The target is 2-oxoglutarate dehydrogenase E1 from Paenibacillus, or possibly one domain of it. Its binding site spans helices, strands and loops, with many acidic side chains and several aromatic ones.

Target sequence: MKSITIIQPWATLIALGEKKYETRSWPTKHRGPLAIHAGKKIDKEACREHEIRKALERHGYTEDNLPTGAVVAICKLSDCLKSVDTWTDGYELEGRKLIYSPEYEFGDFTPGRFAWELADVNQLHEPIPAKGQQGLWNWEGVRV

The binder is an antibody Fv that starts from these sequences: VH: QVQLQESGPGLVKPSETLSLTCTVSGFSVNDYAIHWVRQAPGKGLEWLGVIPIGGKTNYNTPFTSRLTISVDTSKNQFSLKLSSVTAADTAVYYCAREYRGSLDHWGQGTLVTVSS VL: EIVLTQSPDFQSVTPKEKVTITCRASQSVGNRLHWYQQKPDQSPKLLIKHADTLRSGIPSRFSGSGSGTDFTLTINSLEAEDAATYYCQQDRNRVWTFGQGTKLEIK

Backbone model:
């Protein structure tokens, strides 16, 4: 299964269904199953931002209890859209999709970047320890 | 450790091109956008522009005809060129690293004086 | 262009006082408003991002508030080392702008 490594709190926000898009400087042609791997790094300042802190606290998370070094969710990568402009109320993706609060607080939608649309997110009951890799990588979560 | 260092000539003649380099270390130029900001002596900060990763260069409106910002990813270097300079372009020039809409690390700045 | 107007331009302040600096945007910036401190002969230093989020390593006497068009930087108990010029900055649009600055001096 393809996996992507994401620093916290962004990996957990995806796992919780709060964050609907993963933003990257690079596009992908992959569609379908995607494992969300939480890297070892935590952006603690981001955890203190109002919308992020509020979303985390609704689910009992703080900067001190986020899972790291583990797969935290399985989802479906349904689309990859370029961010093309800004609006008074947010960002515009190609195809006239608009990004509003709180979604834009959960990512980096600077024009020229790519938003990976995530669907059917299932948070794992227990995170599965794994080493992360750069880019899209093959996770052998049920390896023999 | 994140570091940014501006370099270039401290004196530029009027009508010539001001050319500066920002050399960065402690992070990859593929991961962060670098902005240029200047400050005339005794004045406030003025945003000049950015070349964001994977995106369009954005310049402050007064500079769109004179400013070129570029990156050499193999050298971890950003460049600024400002053409047709006048005494009004005398300033300390900063490069700074963006993370999520703010400038979290700044160079030391370099004074450029435009004088004949 | 989004114009950021700071108030006051200058303030002479006594240590231990509460100091309030305002930044008003010509149009809504949501929470895309950040605060910087610049001491004499130094580079600017990021204090607060996204209106109210304190940078790691910045003293807790600094705080930020506001959204939309009206923003406030507060220093709850001023220290002598806080004598500096303070700037707000927005990144809501493709063209970024800074406020004109607010200079604080210690009496």
């Amino acid at each position: 299964m393809k996996s992507i490594t994401i620093i916290q709190p962004w990996a957990t926000l995806i796992a919780l269904g709060e964050k609907k898009y993963e933003t990257r400087s690079w596009p992908t042609k992959h569609r379908g199953p995607l494992a969300i791997h939480a890297g070892k790094k935590i952006d603690k300042e981001a955890c203190r931002e109002h919308e992020i802190r509020k979303a985390l606290e609704r689910h009992g998370y703080t900067e001190d209890n986020l899972p790291t070094g583990a797969v935290v969710a399985i989802c479906k990568l349904s689309d990859c859209l370029k961010s093309v402009d800004t609006w008074t109320d947010g960002y515009e993706l190609e195809g006239r999709k608009l990004i509003y609060s709180p979604e834009y607080e959960f990512g980096d939608f600077t024009p020229g970047r790519f938003a990976w649309e995530l669907a059917d997110v299932n948070q794992l009951h227990e995170p599965i320890p794994a080493k992360g890799q750069q880019g899209l990588w093959n996770w052998e979560g049920v390896r023999v | 450790q994140v570091q940014l260092q501006e370099s270039g000539p401290g004196l530029v003649k009027p009508s010539e091109t001001l050319s500066l380099t920002c050399t960065v270390s402690g992070f990859s130029v593929n991961d962060y956008a670098i902005h240029w900001v200047r400050q005339a002596p005794g004045k406030g900060l003025e945003w000049l522009g950015v070349i964001p990763i994977g995106g369009k260069t954005n310049y402050n409106t007064p500079f769109t005809s004179r400013l070129t910002i570029s990156v050499d990813t193999s050298k971890n270097q950003f460049s600024l060129k400002l053409s047709s300079v006048t005494a009004a372009d005398t300033a300390v020039y900063y490069c700074a690293r963006e993370y999520r809409g703010s400038l979290d690390h700044w160079g030391q700045g370099t004074l450029v004086t435009v004088s004949s | 262009e989004i114009v950021l107007t700071q108030s006051p331009d200058f303030q002479s302040v006594t240590p231990k006082e509460k100091v309030t600096i305002t930044c008003r945007a010509s149009q809504s910036v949501g929470n895309r408003l950040h605060w910087y401190q610049q001491k004499p002969d130094q580079s600017p230093k990021l204090l607060i991002k996204h209106a109210d989020t304190l940078r790691s390593g910045i003293p807790s006497r600094f705080s930020g508030s506001g959204s939309g068009t009206d923003f406030t930087l507060t220093i709850n108990s001023l220290e002598a080392e806080d004598a500096a010029t303070y700037y707000c900055q927005q990144d809501r649009n493709r063209v970024w702008t800074f406020g004109q600055g607010t200079k604080l001096e210690i009496k």

Residues are numbered sequentially along each chain, not by an antibody scheme. All structures and outcomes here are computed rather than measured, and real binding may differ. Each variant is compared with the reference, the best design up to that point.

Light-chain R92D replaces a CDR-L3 arginine that rests against target Thr88 and hydrogen-bonds to its backbone. Given this substitution, the variant is expected to fall far short of the reference in binding. It cannot be placed on the target with confidence. A short, negatively charged side chain probably suits this loop poorly, with target Asp89 so near.

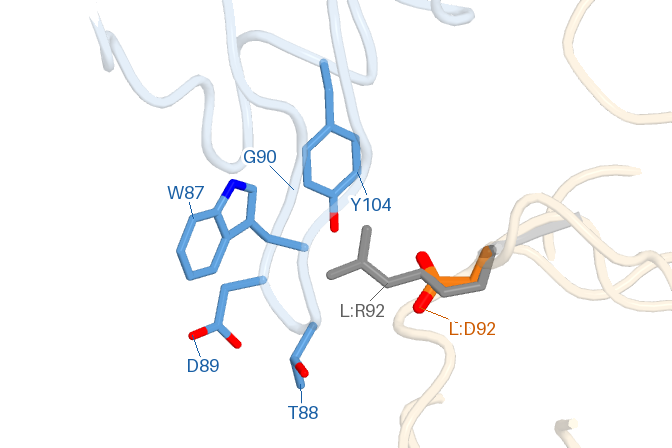
Light-chain R92D on the earlier pose, with the old side chain gray, the new one orange, and target residues including Thr88 and Asp89 blue. Dashes in these pictures mark polar contacts in a single prediction; only those that persist from model to model count as bonds in the text.

Light-chain T53V alters a CDR-L2 threonine that lies against target Glu49. The variant is predicted to be affinity-enhancing and becomes the reference. Valine keeps that contact and also meets target Glu45 and Arg48. Exchanging a hydroxyl for a methyl may give a better fit against the hydrocarbon stems of these charged residues.

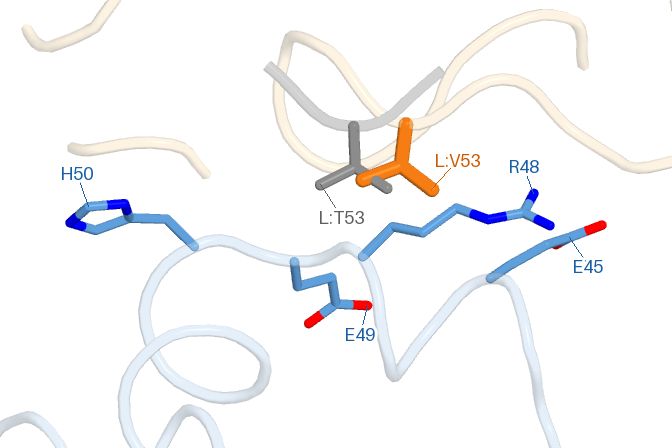
Light-chain T53V beside target Glu45, Arg48, Glu49 and His50.

Light-chain R92Y removes an arginine that, in this reference, forms a salt bridge with target Asp89 and hydrogen bonds with target Tyr104 and the Thr88 backbone. Carrying tyrosine, the binder is about unchanged in predicted binding, and arginine is retained. The pose shifts, with the tyrosine lying against target Tyr91 and hydrogen-bonding to the backbone of target Trp87 and Gly90, while heavy-chain Tyr99 reaches target Asp43. The new contacts seem to offset the lost ones, so a positive charge appears dispensable here.

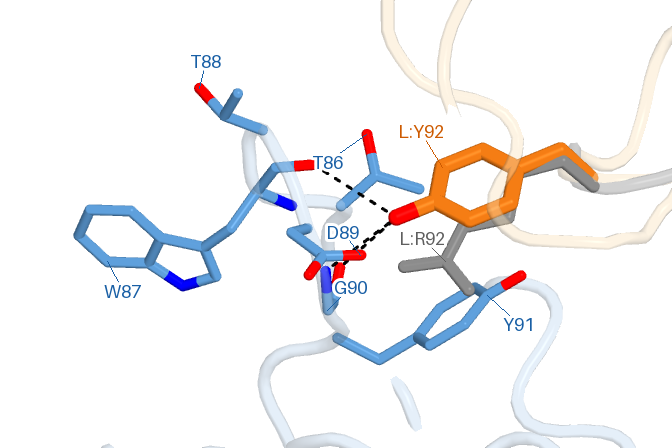
Light-chain R92Y near target Thr86 through Tyr91, with the old binder laid onto the new pose.

Heavy-chain E98Y replaces a CDR-H3 glutamate that sits close to the like charge of target Asp108. The variant is predicted to show weaker binding than the reference, and it is set aside. Tyrosine only grazes target Tyr91, Asp108 and Thr110. Removing an apparent repulsion brings no net benefit, and the contacts do not explain why.

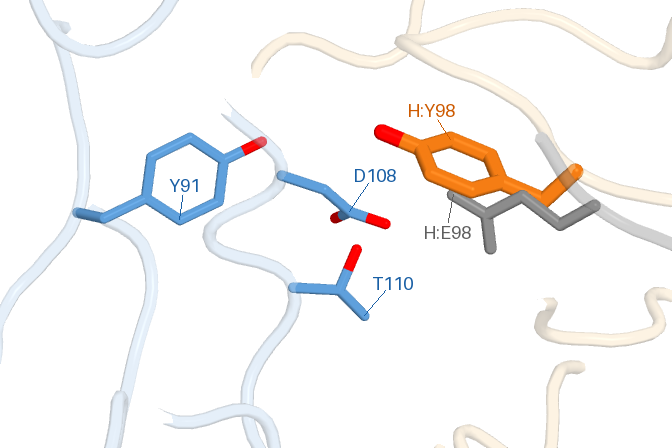
Heavy-chain E98Y with target Tyr91, Asp108 and Thr110.

Heavy-chain E98N exchanges the same glutamate near target Asp108 for a small, neutral amide. With this substitution, the target is expected to find the binder a far looser partner, so glutamate stays. Asparagine scarcely reaches target Thr110, and the pose shifts. Light-chain Val53 loses its packing against target Glu45, while light-chain Ser56 settles against that residue and light-chain Arg32 against target Tyr91. Taken together, the two replacements suggest that glutamate helps hold the loop in shape.

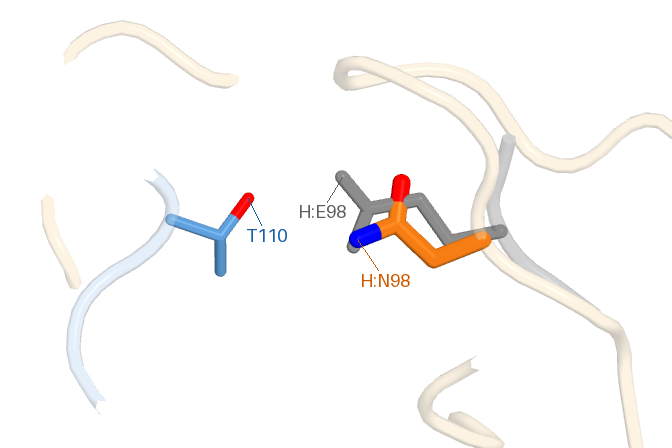
Heavy-chain E98N with target Thr110.

Heavy-chain R100T changes a CDR-H3 arginine that leans on target Trp10, forms a salt bridge with target Glu49 and hydrogen-bonds to the backbone of target Glu105. With threonine here, predicted affinity decreases sharply, and the reference stands. No reliable pose emerges. Threonine probably lacks both the reach and the charge to tie these residues together.

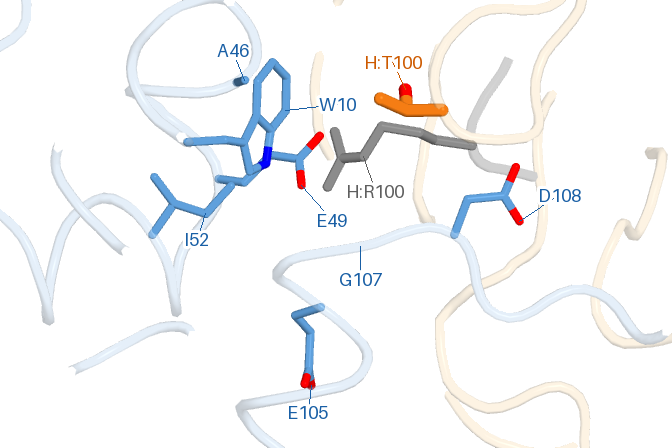
Heavy-chain R100T among target Trp10, Glu49, Glu105, Gly107 and Asp108.

Light-chain R55H replaces a CDR-L2 arginine that only brushes target Glu45. The variant is expected to bind far less well than the reference and is dropped. Its position on the target is uncertain. So faint a contact does not account for the loss, though arginine may contribute longer-range attraction to the acidic surface, which a mostly neutral histidine would not.

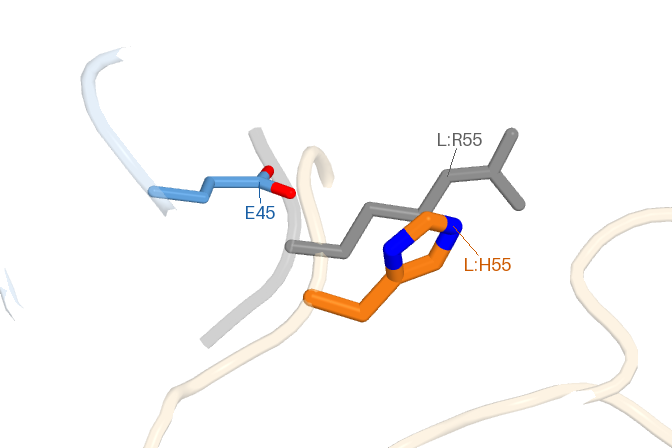
Light-chain R55H with target Glu45.

Light-chain N31Y alters a CDR-L1 asparagine that has no consistent contact with the target. The variant is modelled as affinity-enhancing and becomes the reference, keeping light-chain T53V. Tyrosine lies against target His50, and the larger ring likely spans a gap that asparagine leaves open.

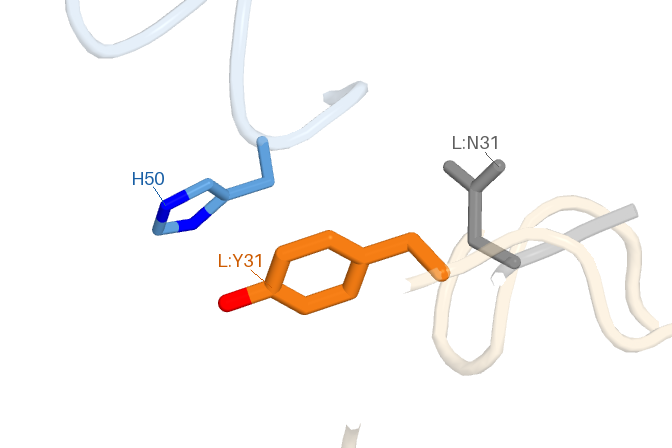
Light-chain N31Y with target His50.

Heavy-chain R100Q replaces the arginine that now pairs with target Glu49, rests on target Asp108 and hydrogen-bonds to the backbone of target Glu105 and Gly107. Carrying glutamine, the binder is severely impaired in predicted binding, so arginine remains. The variant has no dependable pose. Glutamine is longer than threonine and also donates hydrogen bonds, which suggests that this spot needs the charge and reach of the guanidinium group.

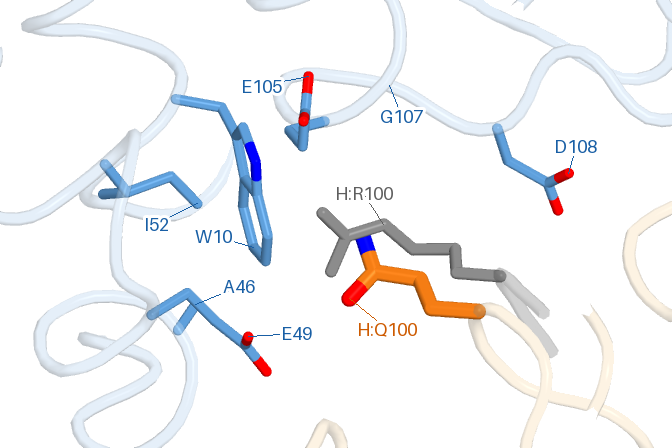
Heavy-chain R100Q among target Trp10, Glu49, Glu105, Gly107 and Asp108.

Heavy-chain A33G trims a CDR-H1 alanine in marginal contact with target Thr110. The variant is expected to bind on par with the reference and is not adopted. Glycine makes no lasting contact. Elsewhere, hydrogen bonds form to target Asp43 and Thr88, while contacts with target Ser25, Gly107 and Pro111 are lost. These changes may roughly cancel.

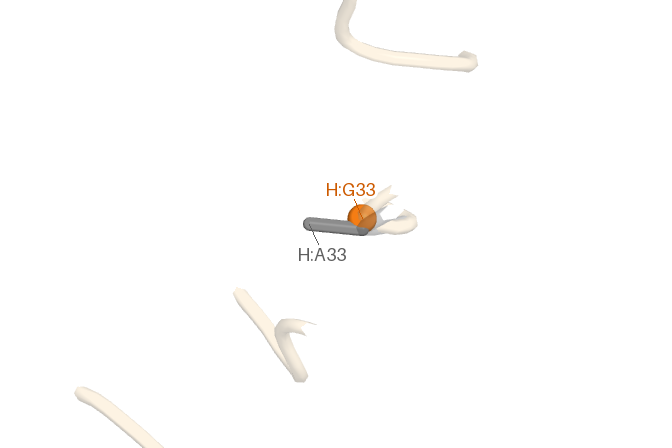
Heavy-chain A33G, with the old binder laid onto the new pose and no target residue near enough to draw.

Heavy-chain Y99R replaces a CDR-H3 tyrosine that skims target Trp10 and Asp108. The target is predicted to find this binder an essentially unchanged partner, and tyrosine stays. Arginine only grazes target Trp10 and Asp43. Light-chain Arg92 loses its salt bridge with target Asp89, and light-chain Arg94 its packing against target Thr86. Added positive charge seems to offer little here without a firm pairing.

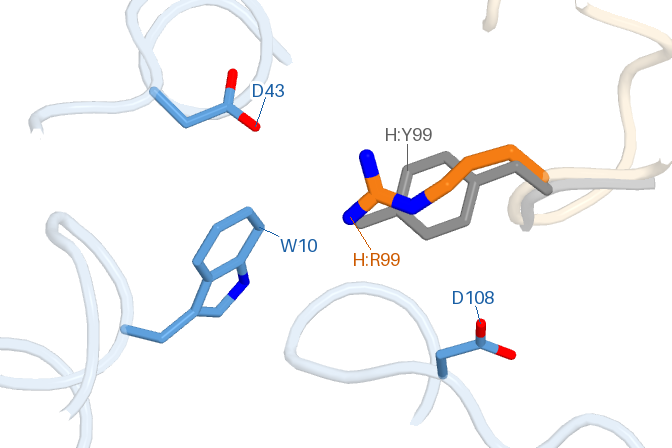
Heavy-chain Y99R with target Trp10, Asp43 and Asp108.

Heavy-chain G54Y puts a ring on a CDR-H2 glycine that lightly touches target Lys82 and Gly112. In this event, affinity is expected to decrease, and glycine is kept. Tyrosine does sit against both residues, but light-chain Arg92 loses its packing against target Asp89. The loop may need glycine's small size or backbone freedom more than the extra contact.

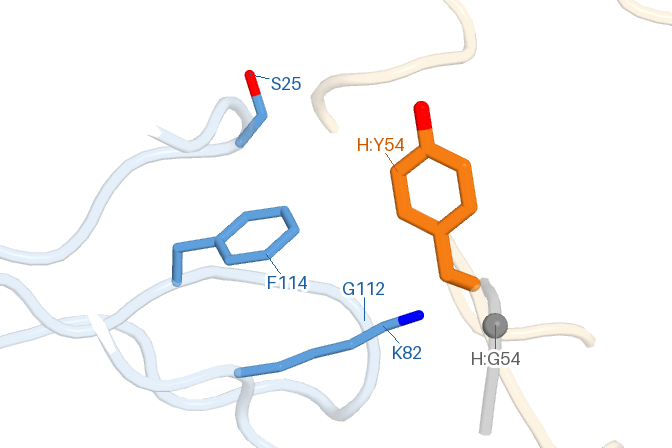
Heavy-chain G54Y with target Ser25, Lys82, Gly112 and Phe114.

Heavy-chain P52Y replaces a CDR-H2 proline that rests against target Pro111. Given this substitution, the variant is expected to far surpass the reference in binding, and it takes over that role. Tyrosine also rests on target Pro111. Heavy-chain Lys56 gains a salt bridge with target Asp85 and light-chain Arg32 a hydrogen bond with target Tyr104, although light-chain Arg92 loses its bridge to target Asp89. Aromatic rings stack well on proline, and removing the binder's own proline may also let the loop settle more favorably.

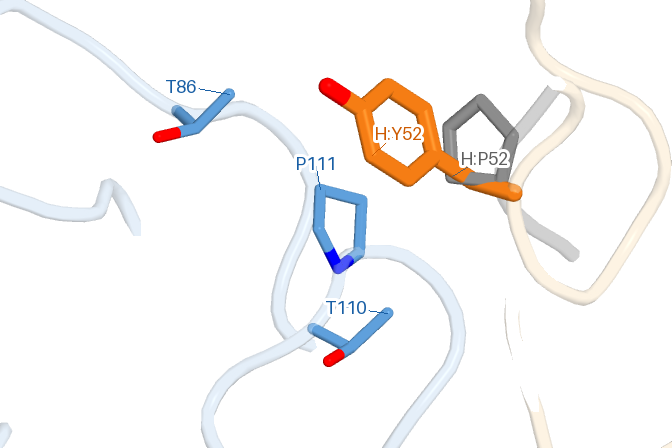
Heavy-chain P52Y with target Thr86, Thr110 and Pro111.

Heavy-chain D31E lengthens a CDR-H1 aspartate that hydrogen-bonds to target Ser25. The variant is computed to be roughly affinity-preserving and is not carried forward. Glutamate only brushes target Ser25 and Arg113, while light-chain Arg92 regains its salt bridge with target Asp89. The lost hydrogen bond appears to be either minor or compensated.

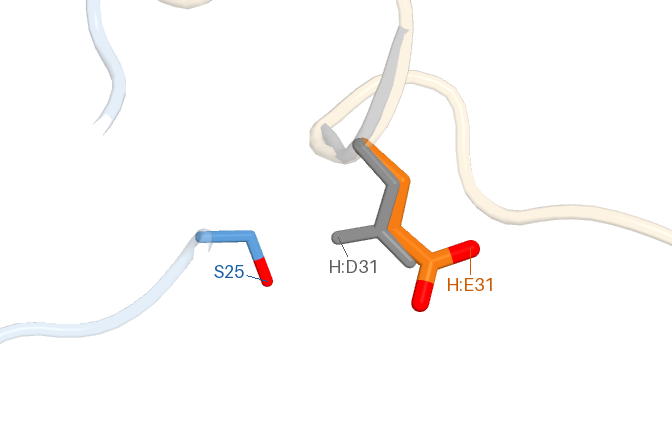
Heavy-chain D31E with target Ser25.

The best design overall combines light-chain T53V and N31Y with heavy-chain P52Y. Its interface is confidently modelled, and it is predicted to bind far better than the starting design.

Final sequences: VH: QVQLQESGPGLVKPSETLSLTCTVSGFSVNDYAIHWVRQAPGKGLEWLGVIYIGGKTNYNTPFTSRLTISVDTSKNQFSLKLSSVTAADTAVYYCAREYRGSLDHWGQGTLVTVSS VL: EIVLTQSPDFQSVTPKEKVTITCRASQSVGYRLHWYQQKPDQSPKLLIKHADVLRSGIPSRFSGSGSGTDFTLTINSLEAEDAATYYCQQDRNRVWTFGQGTKLEIK

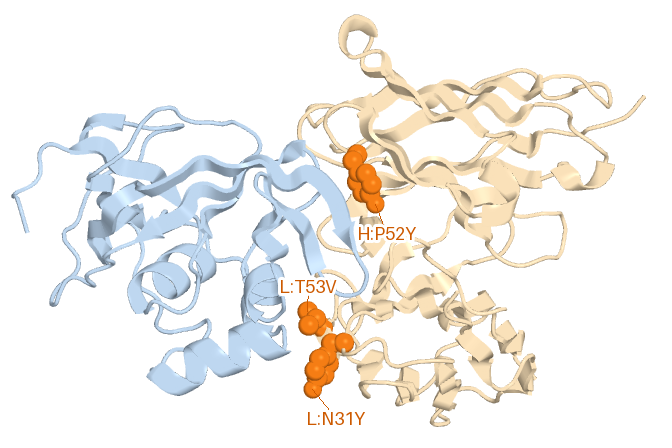
The final complex, with the target pale blue, the binder pale orange and the side chains that differ from the start as orange spheres.

The predictions favor a binder that meets this target's acidic residues with well-placed positive charges. Heavy-chain Arg100 is central, engaging target Trp10, Glu49, Asp108 and nearby backbone. Light-chain Lys49 pairs with target Glu45, light-chain Arg32 with target Asp89, and both heavy-chain Lys56 and light-chain Arg94 with target Asp85, though no variant replaces these four. Around the charges, the predictions favor tyrosine at heavy-chain 52 against target Pro111, tyrosine at light-chain 31 against target His50, and a small hydrophobic valine at light-chain 53. Light-chain 92 accepts arginine or tyrosine, and heavy-chain 31, 33 and 99 tolerate the substitutions tried.

The predictions disfavor aspartate at light-chain 92, shorter neutral residues at heavy-chain 100 and a bulky ring at heavy-chain 54. They also favor keeping heavy-chain Glu98 and light-chain Arg55, which appear to matter more than their direct contacts suggest.